# Shaping an antibody Fv against ribosomal protein bL17

The target is bL17, a protein of the large ribosomal subunit, here from Actinomycetota. The site is a stretch of strand where arginines mix with hydrophobic side chains, together with neighboring strands and the edge of a helix.

Target sequence: MRHAKRGRKLNREAAHRRSMLGTMAGQVITHGRIKTTAPKAKEVRSVVDKLITIAKKDDLAARRQAVKVLKDKTVVRRLFEDVAPDLDDRDSGYTRILRLGPRLGDGAEAVYLELVNHTVE

Starting Fv: VH: EVQLVQSGAEVKKPGASVKVSCKASGYTFTRYLMHWVRQAPGQGLEWIGGITLVNGNPFYRRKFQGRVTMTADTSTSTVYMELSSLRSEDTAVYYCARTLTPDSSAFAYWGQGTLVTVSS VL: DVQVTQSPSSLSASVGDRVTITCRSSQSVLDPDGINVISWYLHKPGKAPQLLIYEASNRASGVPDRFSGSGSGTDFTLTISSLQPEDFATYYCQQDIGYPFTFGQGTKVEIK

This is the structural model for those sequences.
Amino acid sequence: MRHAKRGRKLNREAAHRRSMLGTMAGQVITHGRIKTTAPKAKEVRSVVDKLITIAKKDDLAARRQAVKVLKDKTVVRRLFEDVAPDLDDRDSGYTRILRLGPRLGDGAEAVYLELVNHTVE
Amino acid sequence: EVQLVQSGAEVKKPGASVKVSCKASGYTFTRYLMHWVRQAPGQGLEWIGGITLVNGNPFYRRKFQGRVTMTADTSTSTVYMELSSLRSEDTAVYYCARTLTPDSSAFAYWGQGTLVTVSS
Amino acid sequence: DVQVTQSPSSLSASVGDRVTITCRSSQSVLDPDGINVISWYLHKPGKAPQLLIYEASNRASGVPDRFSGSGSGTDFTLTISSLQPEDFATYYCQQDIGYPFTFGQGTKVEIK
């Protein structure tokens, strides 16, 4: 680690970002929709799409992969038993992004990222 | 097919208000933003603002803040734009516009336009 | 605010001419996915604007092949390869990288 101060900082930032994206993906799986910024939504979409693709295979290796991302076994169970079966009729396009306009604070584009089968209650 | 049908032309005096409607059909109304754009005589296109139809939240260009109100009625798939304290420079054709996709900014679908004339 | 500036403000051309219109933004319009969020519109008096090009280079549905868009970052071009009688109009570029959305001042293409 003698010359890795910058490398250690980048590794912590990447790990924090992966953890954040995994948490947000879990929220999409649990609630069907999240509110976030447009750039974050696009990153989380990639994670959610991969998780749903993994879950369609529904074997022990697939469940282990999903646990590494989602951490929470309850969320993993919902992914494999509820979410992925409902999307079995397609092999892509599991989510959509809905623009919500600028946020009041920083003016960044707010969006919903949602599962395509999400229904508003 | 996507259609945006606006209310008819209006003639107003300075200081009055005008409310223009835009009735949408042929798509899931709440999935898209509705935007408003105007063109004054001899001028270019000017974005006024928009409204999110998922939750009804409007957002306005700063120039119009305090004079413009955008609302929606999801039961009739209609958006309204009201402009108050009218001046002669508000004489323009007003358009509602919908984006190509829910996450796009390109205005693919436009109403026919509503001429608002402000004269004393 | 992101400003977009078109050049020229007007031009005269004949049917069959190649026409080029430029759009320059005050900031990069490249989004995190590597997409340049610039659109081009055609506008004739008494009609609604018509979307021609979105995301800098994609033709909208029903738009003829003679229309093309190119560029990246801050500098963009609309090209009409062979001008037709129906192409005499005013053209606008528009950015969607940030609020407020802004249009260029327009380029009027007139018959020579």

All structures and outcomes here are computed rather than measured, with each effect taken from a comparison of scores for predicted interfaces. Numbering runs sequentially along each chain, with no antibody scheme. Binder residues carry VH or VL, and all others belong to the target. Each mutant is built on the running best and compared with it.

## The CDR3 loops and the central strand

VL Y99 in CDR-L3 lies against target G101, P102 and E109 and hydrogen-bonds to E109. What does VL Y99N do?

Prediction: It ranks far lower, and the starting design stays. Asparagine can form hydrogen bonds, but it lacks the reach and flat face of tyrosine. The mutant cannot be placed reliably on the target, so the loss of ring packing is an inferred cause.

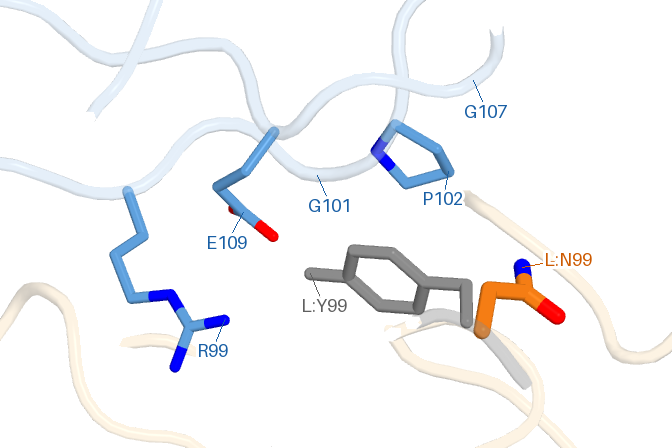
VL Y99N is overlaid on the earlier pose, with the old side chain gray, the new one orange, and target R99, G101, P102, G107 and E109 blue. Only one of the repeated predictions is pictured each time, with dashes for its possible hydrogen bonds; the text counts only contacts that most of the models share.

How does VH P102D, in CDR-H3, fare near the target's arginines?

Prediction: It is inferior by the score and is set aside. The proline rests on target L98, and its backbone hydrogen-bonds to that of R99. No dependable pose emerges with aspartate, which probably suits the leucine poorly and leaves the loop less rigid.

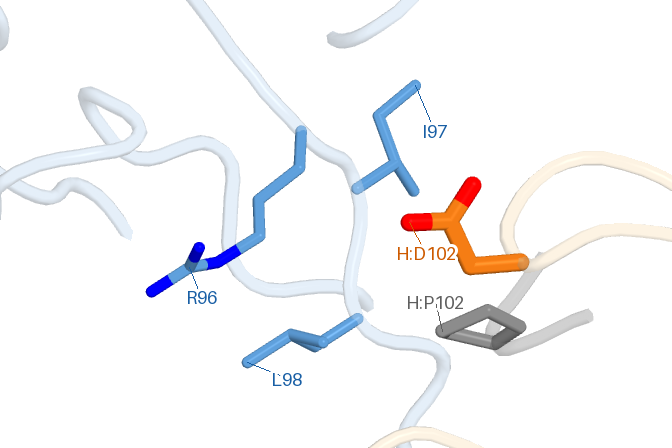
VH P102D is shown beside target R96, I97 and L98.

## CDR-H2 and the surrounding loops

VH N55 in CDR-H2 has no lasting contact with the target. What follows from VH N55E?

Prediction: The mutant ranks higher and becomes the running best. Glutamate forms a salt bridge with target K35, lies against L100 and Y112, and hydrogen-bonds to Y112. Its length and charge appear to engage partners that asparagine misses. Elsewhere, VL P32 loses touch with target P39.

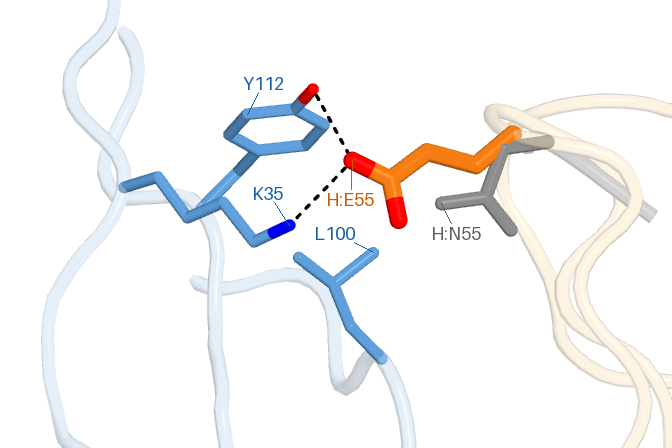
VH N55E is shown with target K35, L100 and Y112.

What happens when VH T28L/F59G is combined with VL Y99E?

Prediction: The result is far inferior by the score and is dropped. VH T28 has no stable contact, but VH F59 and VL Y99 both cover target G101 and P102. Removing both rings and putting an acid near E109 may explain why no reliable complex is predicted, though the changes cannot be judged separately.

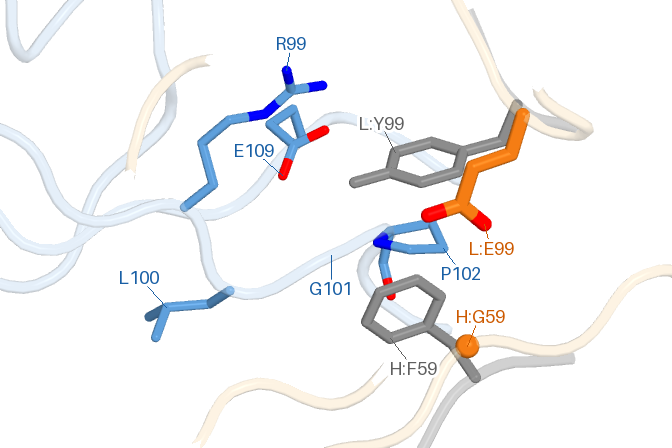
VL Y99E and VH F59G are overlaid on the earlier pose near target R99, L100, G101, P102 and E109.

VH D103 in CDR-H3 sits against target I97. How does VH D103Y compare?

Prediction: It ranks far lower, so aspartate stays. A ring might seem a natural partner for isoleucine, but the mutant has no trustworthy pose. Tyrosine may be too bulky here, or the negative charge may matter in these basic surroundings.

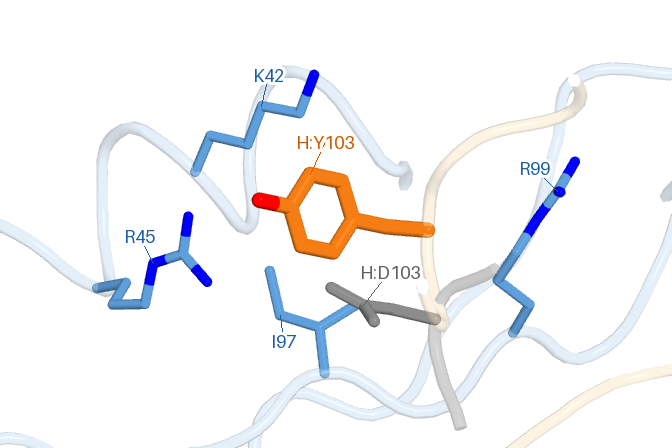
VH D103Y is shown among target K42, R45, I97 and R99.

Where does VH T30F with VL D33E/Y99Q rank?

Prediction: It ranks far lower and is not kept. Beforehand, VH T30 has no regular partner, VL D33 forms a salt bridge with target K42, and VL Y99 covers G101 and P102. Afterward, the placement is uncertain. The earlier asparagine mutant makes the missing tyrosine a likely cause, without clearing the other changes.

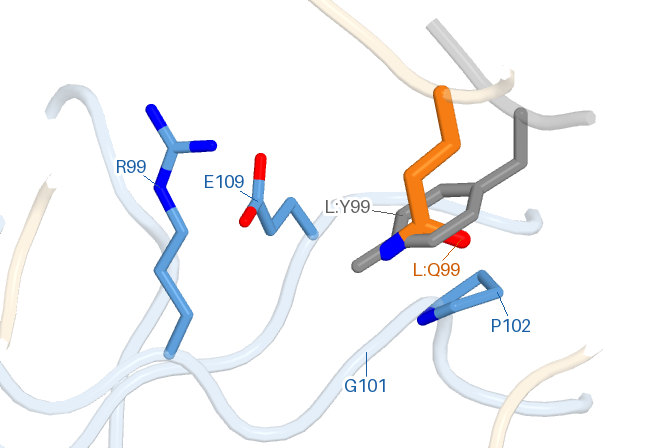
VL Y99Q is shown with target R99, G101, P102 and E109.

## The CDR1 loops and CDR-L3

What does VL P32Y do in CDR-L1, opposite the target's helix?

Prediction: It is about level by the score, and the running best is unchanged. Tyrosine reaches target P39, which the proline no longer touches consistently. That added contact alone brings no clear benefit.

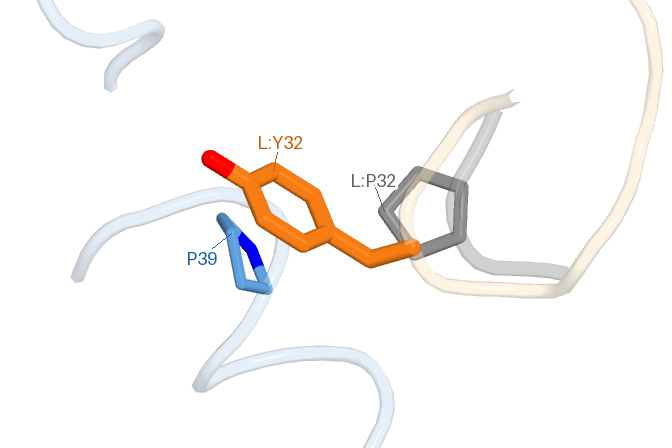
VL P32Y is shown next to target P39.

What if the same VL P32Y comes with VH R31D/T52S?

Prediction: This mutant is superior by the score, and all three changes carry forward. In CDR-H1, VH R31 holds a positive charge close to target R96, whereas aspartate forms a salt bridge with it and still touches L98. VH S52 keeps the threonine's contact with L100, which VH L33 now also reaches. VL Y32 lies against A38, P39 and K42. Turning repulsion into attraction is a plausible reason for the gain, but no mutant isolates it.

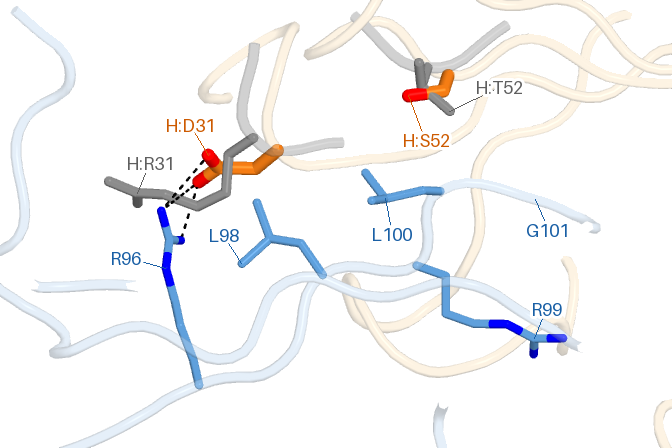
VH R31D/T52S is shown with target R96, L98, R99, L100 and G101.

VL Y99K puts a positive charge near target E109. How does it fare?

Prediction: It is far inferior by the score, and tyrosine stays. Lysine could in principle pair with E109, but no credible pose results. As with asparagine, the likely problem is the missing ring over G101 and P102.

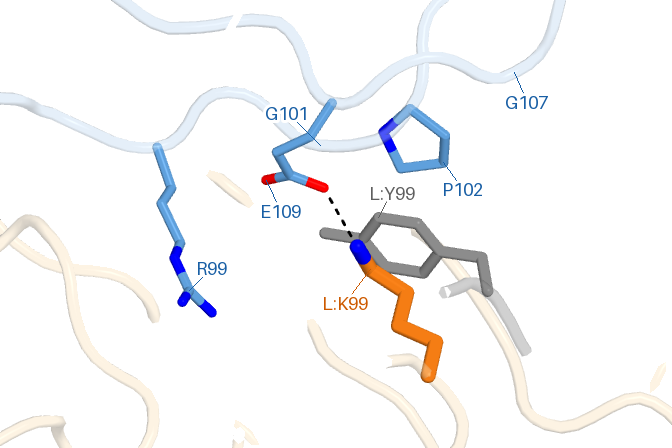
VL Y99K is overlaid on the earlier pose beside target R99, G101, P102, G107 and E109.

What is the net effect of VH D31R/S104A with VL D96N?

Prediction: The mutant ranks about the same and is not adopted. VH R31 again faces the like charge of target R96, and VL N96 gives up the aspartate's salt bridge to R99. VH position 104 only grazes R99 with either side chain. Meanwhile, VH V54 gains contact with L98 and L100, and VH N57 hydrogen-bonds to the L100 backbone. These gains may offset the lost charge pairs.

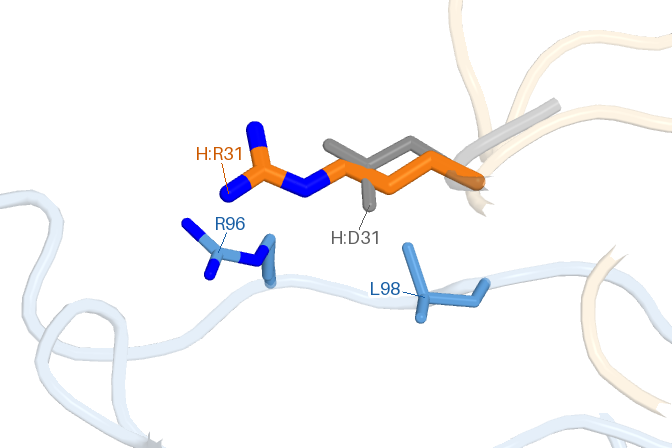
VH D31R is shown with target R96 and L98.

How does VH D31R/S105I with VL Y32I compare?

Prediction: It ranks lower, and the running best stands. The salt bridge to target R96 again gives way to like charges, and VH I105 merely rests against R99 where serine makes a hydrogen bond. VL I32 touches P39, K42 and E43, while the tyrosine covers A38, P39 and K42. VH V54 again picks up L98 and L100. The lost polar contacts may outweigh this packing, but each change's share is unknown.

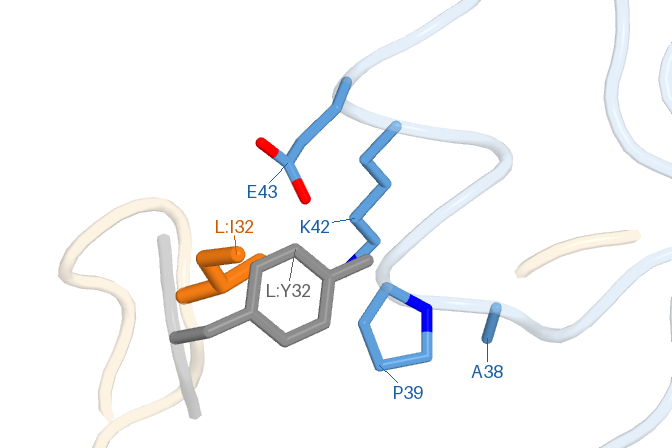
VL Y32I is shown against target A38, P39, K42 and E43.

## Around target R99 and L100

VL D96 in CDR-L3 forms a salt bridge with target R99. What comes of lengthening it with VL D96E?

Prediction: The mutant is superior by the score and becomes the running best. Glutamate loses the salt bridge and holds no persistent target contact, while VH D103 gains a backbone hydrogen bond to R99. The arginine may settle better against CDR-H3, but the contacts do not clearly explain the gain.

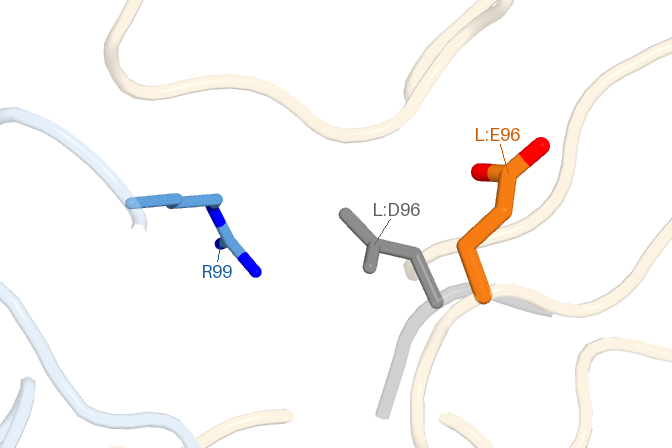
VL D96E is shown with target R99.

VH S52 in CDR-H2 touches target L100. What does VH S52Y do?

Prediction: It ranks far lower and is discarded. Serine and threonine both fit against L100, whereas tyrosine yields no well-defined complex. The space probably admits only a small side chain.

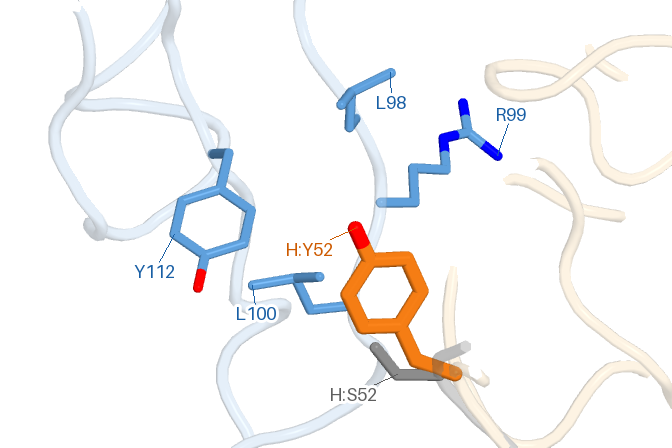
VH S52Y is shown with target L98, R99, L100 and Y112.

How does VL I38L, in CDR-L1, affect the ranking?

Prediction: The rank is essentially unchanged, as is the running best. Neither isomer makes sustained contact with the target. VL D33 stops packing against target K42, at no evident cost.

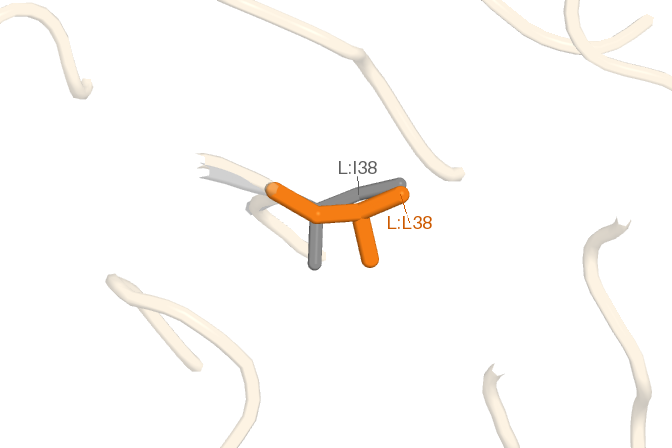
VL I38L is shown with no target residue near enough to draw.

What happens when VL I38L is joined by VH N57K/A106E?

Prediction: The mutant ranks higher, and all three changes are kept. None of the old side chains has a stable target contact. Of the new ones, VH K57 lies near the like charge of target K35, while VH E106 and VL L38 have no regular partner. VH S104 gains a backbone hydrogen bond to R99, so an indirect adjustment of CDR-H3 is possible. The changed residues' own contacts do not explain the result.

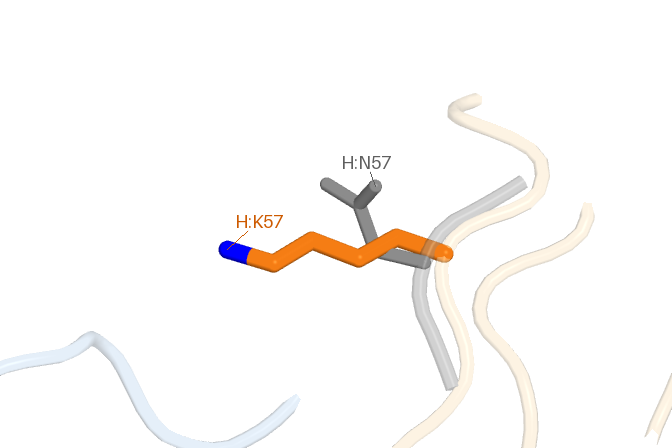
VH N57K is shown with no target residue within drawing range.

Where does VH F59Y/P102Q/S104D rank?

Prediction: It is far inferior by the score and is not carried forward. In the running best, VH F59 covers target G101 and P102, VH P102 rests on L98, and both VH P102 and VH S104 make backbone hydrogen bonds to R99. The mutant's pose is too uncertain to read. Losing the proline is a reasonable suspect given VH P102D, though the other changes may contribute.

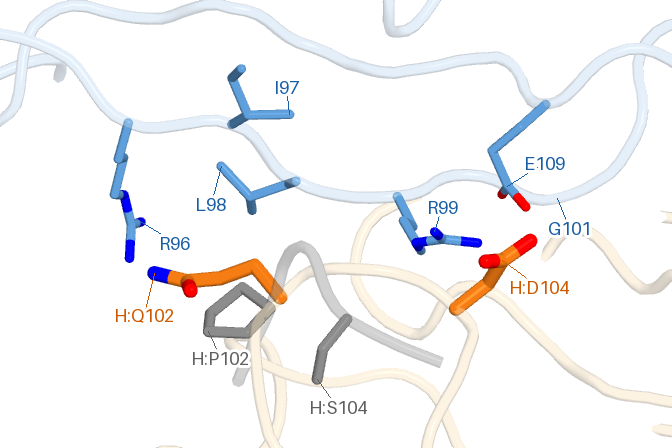
VH P102Q/S104D is overlaid on the earlier pose with target R96, I97, L98, R99, G101 and E109.

## The whole interface

The overall best carries VH R31D/T52S/N55E/N57K/A106E and VL P32Y/I38L/D96E. It ranks far higher than the start, and its interface is predicted with confidence.

Final Fv: VH: EVQLVQSGAEVKKPGASVKVSCKASGYTFTDYLMHWVRQAPGQGLEWIGGISLVEGKPFYRRKFQGRVTMTADTSTSTVYMELSSLRSEDTAVYYCARTLTPDSSEFAYWGQGTLVTVSS VL: DVQVTQSPSSLSASVGDRVTITCRSSQSVLDYDGINVLSWYLHKPGKAPQLLIYEASNRASGVPDRFSGSGSGTDFTLTISSLQPEDFATYYCQQEIGYPFTFGQGTKVEIK

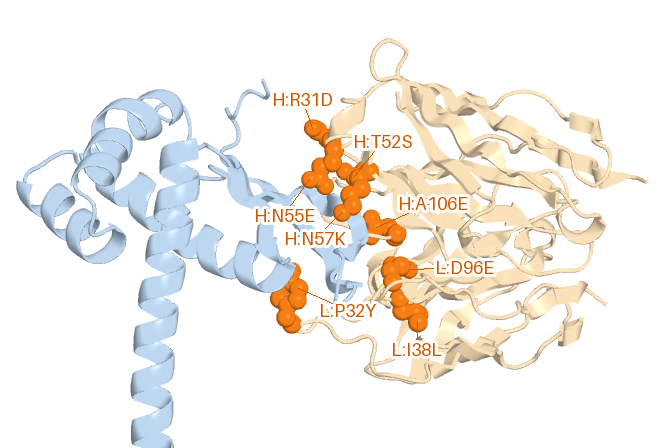
The final complex is shown with the target pale blue, the binder pale orange, and side chains that differ from the start as orange spheres.

The predictions favor a binder that follows the target strand from R96 to P102. Aromatic rings at VL Y99 and VH F59 cover G101 and P102, with the tyrosine also bonding to E109. VH P102, VH D103 and VH S104 hold R99 through backbone hydrogen bonds, and a small residue at VH position 52 fits against L100.

Around this core, the favored design sets acids opposite basic residues: VH E55 with K35, VH D31 with R96, and VL D33 with K42. Only the first is supported by a change made alone. Glutamate is also preferred to aspartate at VL position 96, although it makes no lasting contact.

The predictions argue against replacing VL Y99 with a nonaromatic polar or charged residue, giving up VH P102, or putting a bulky ring at VH position 52 or 103.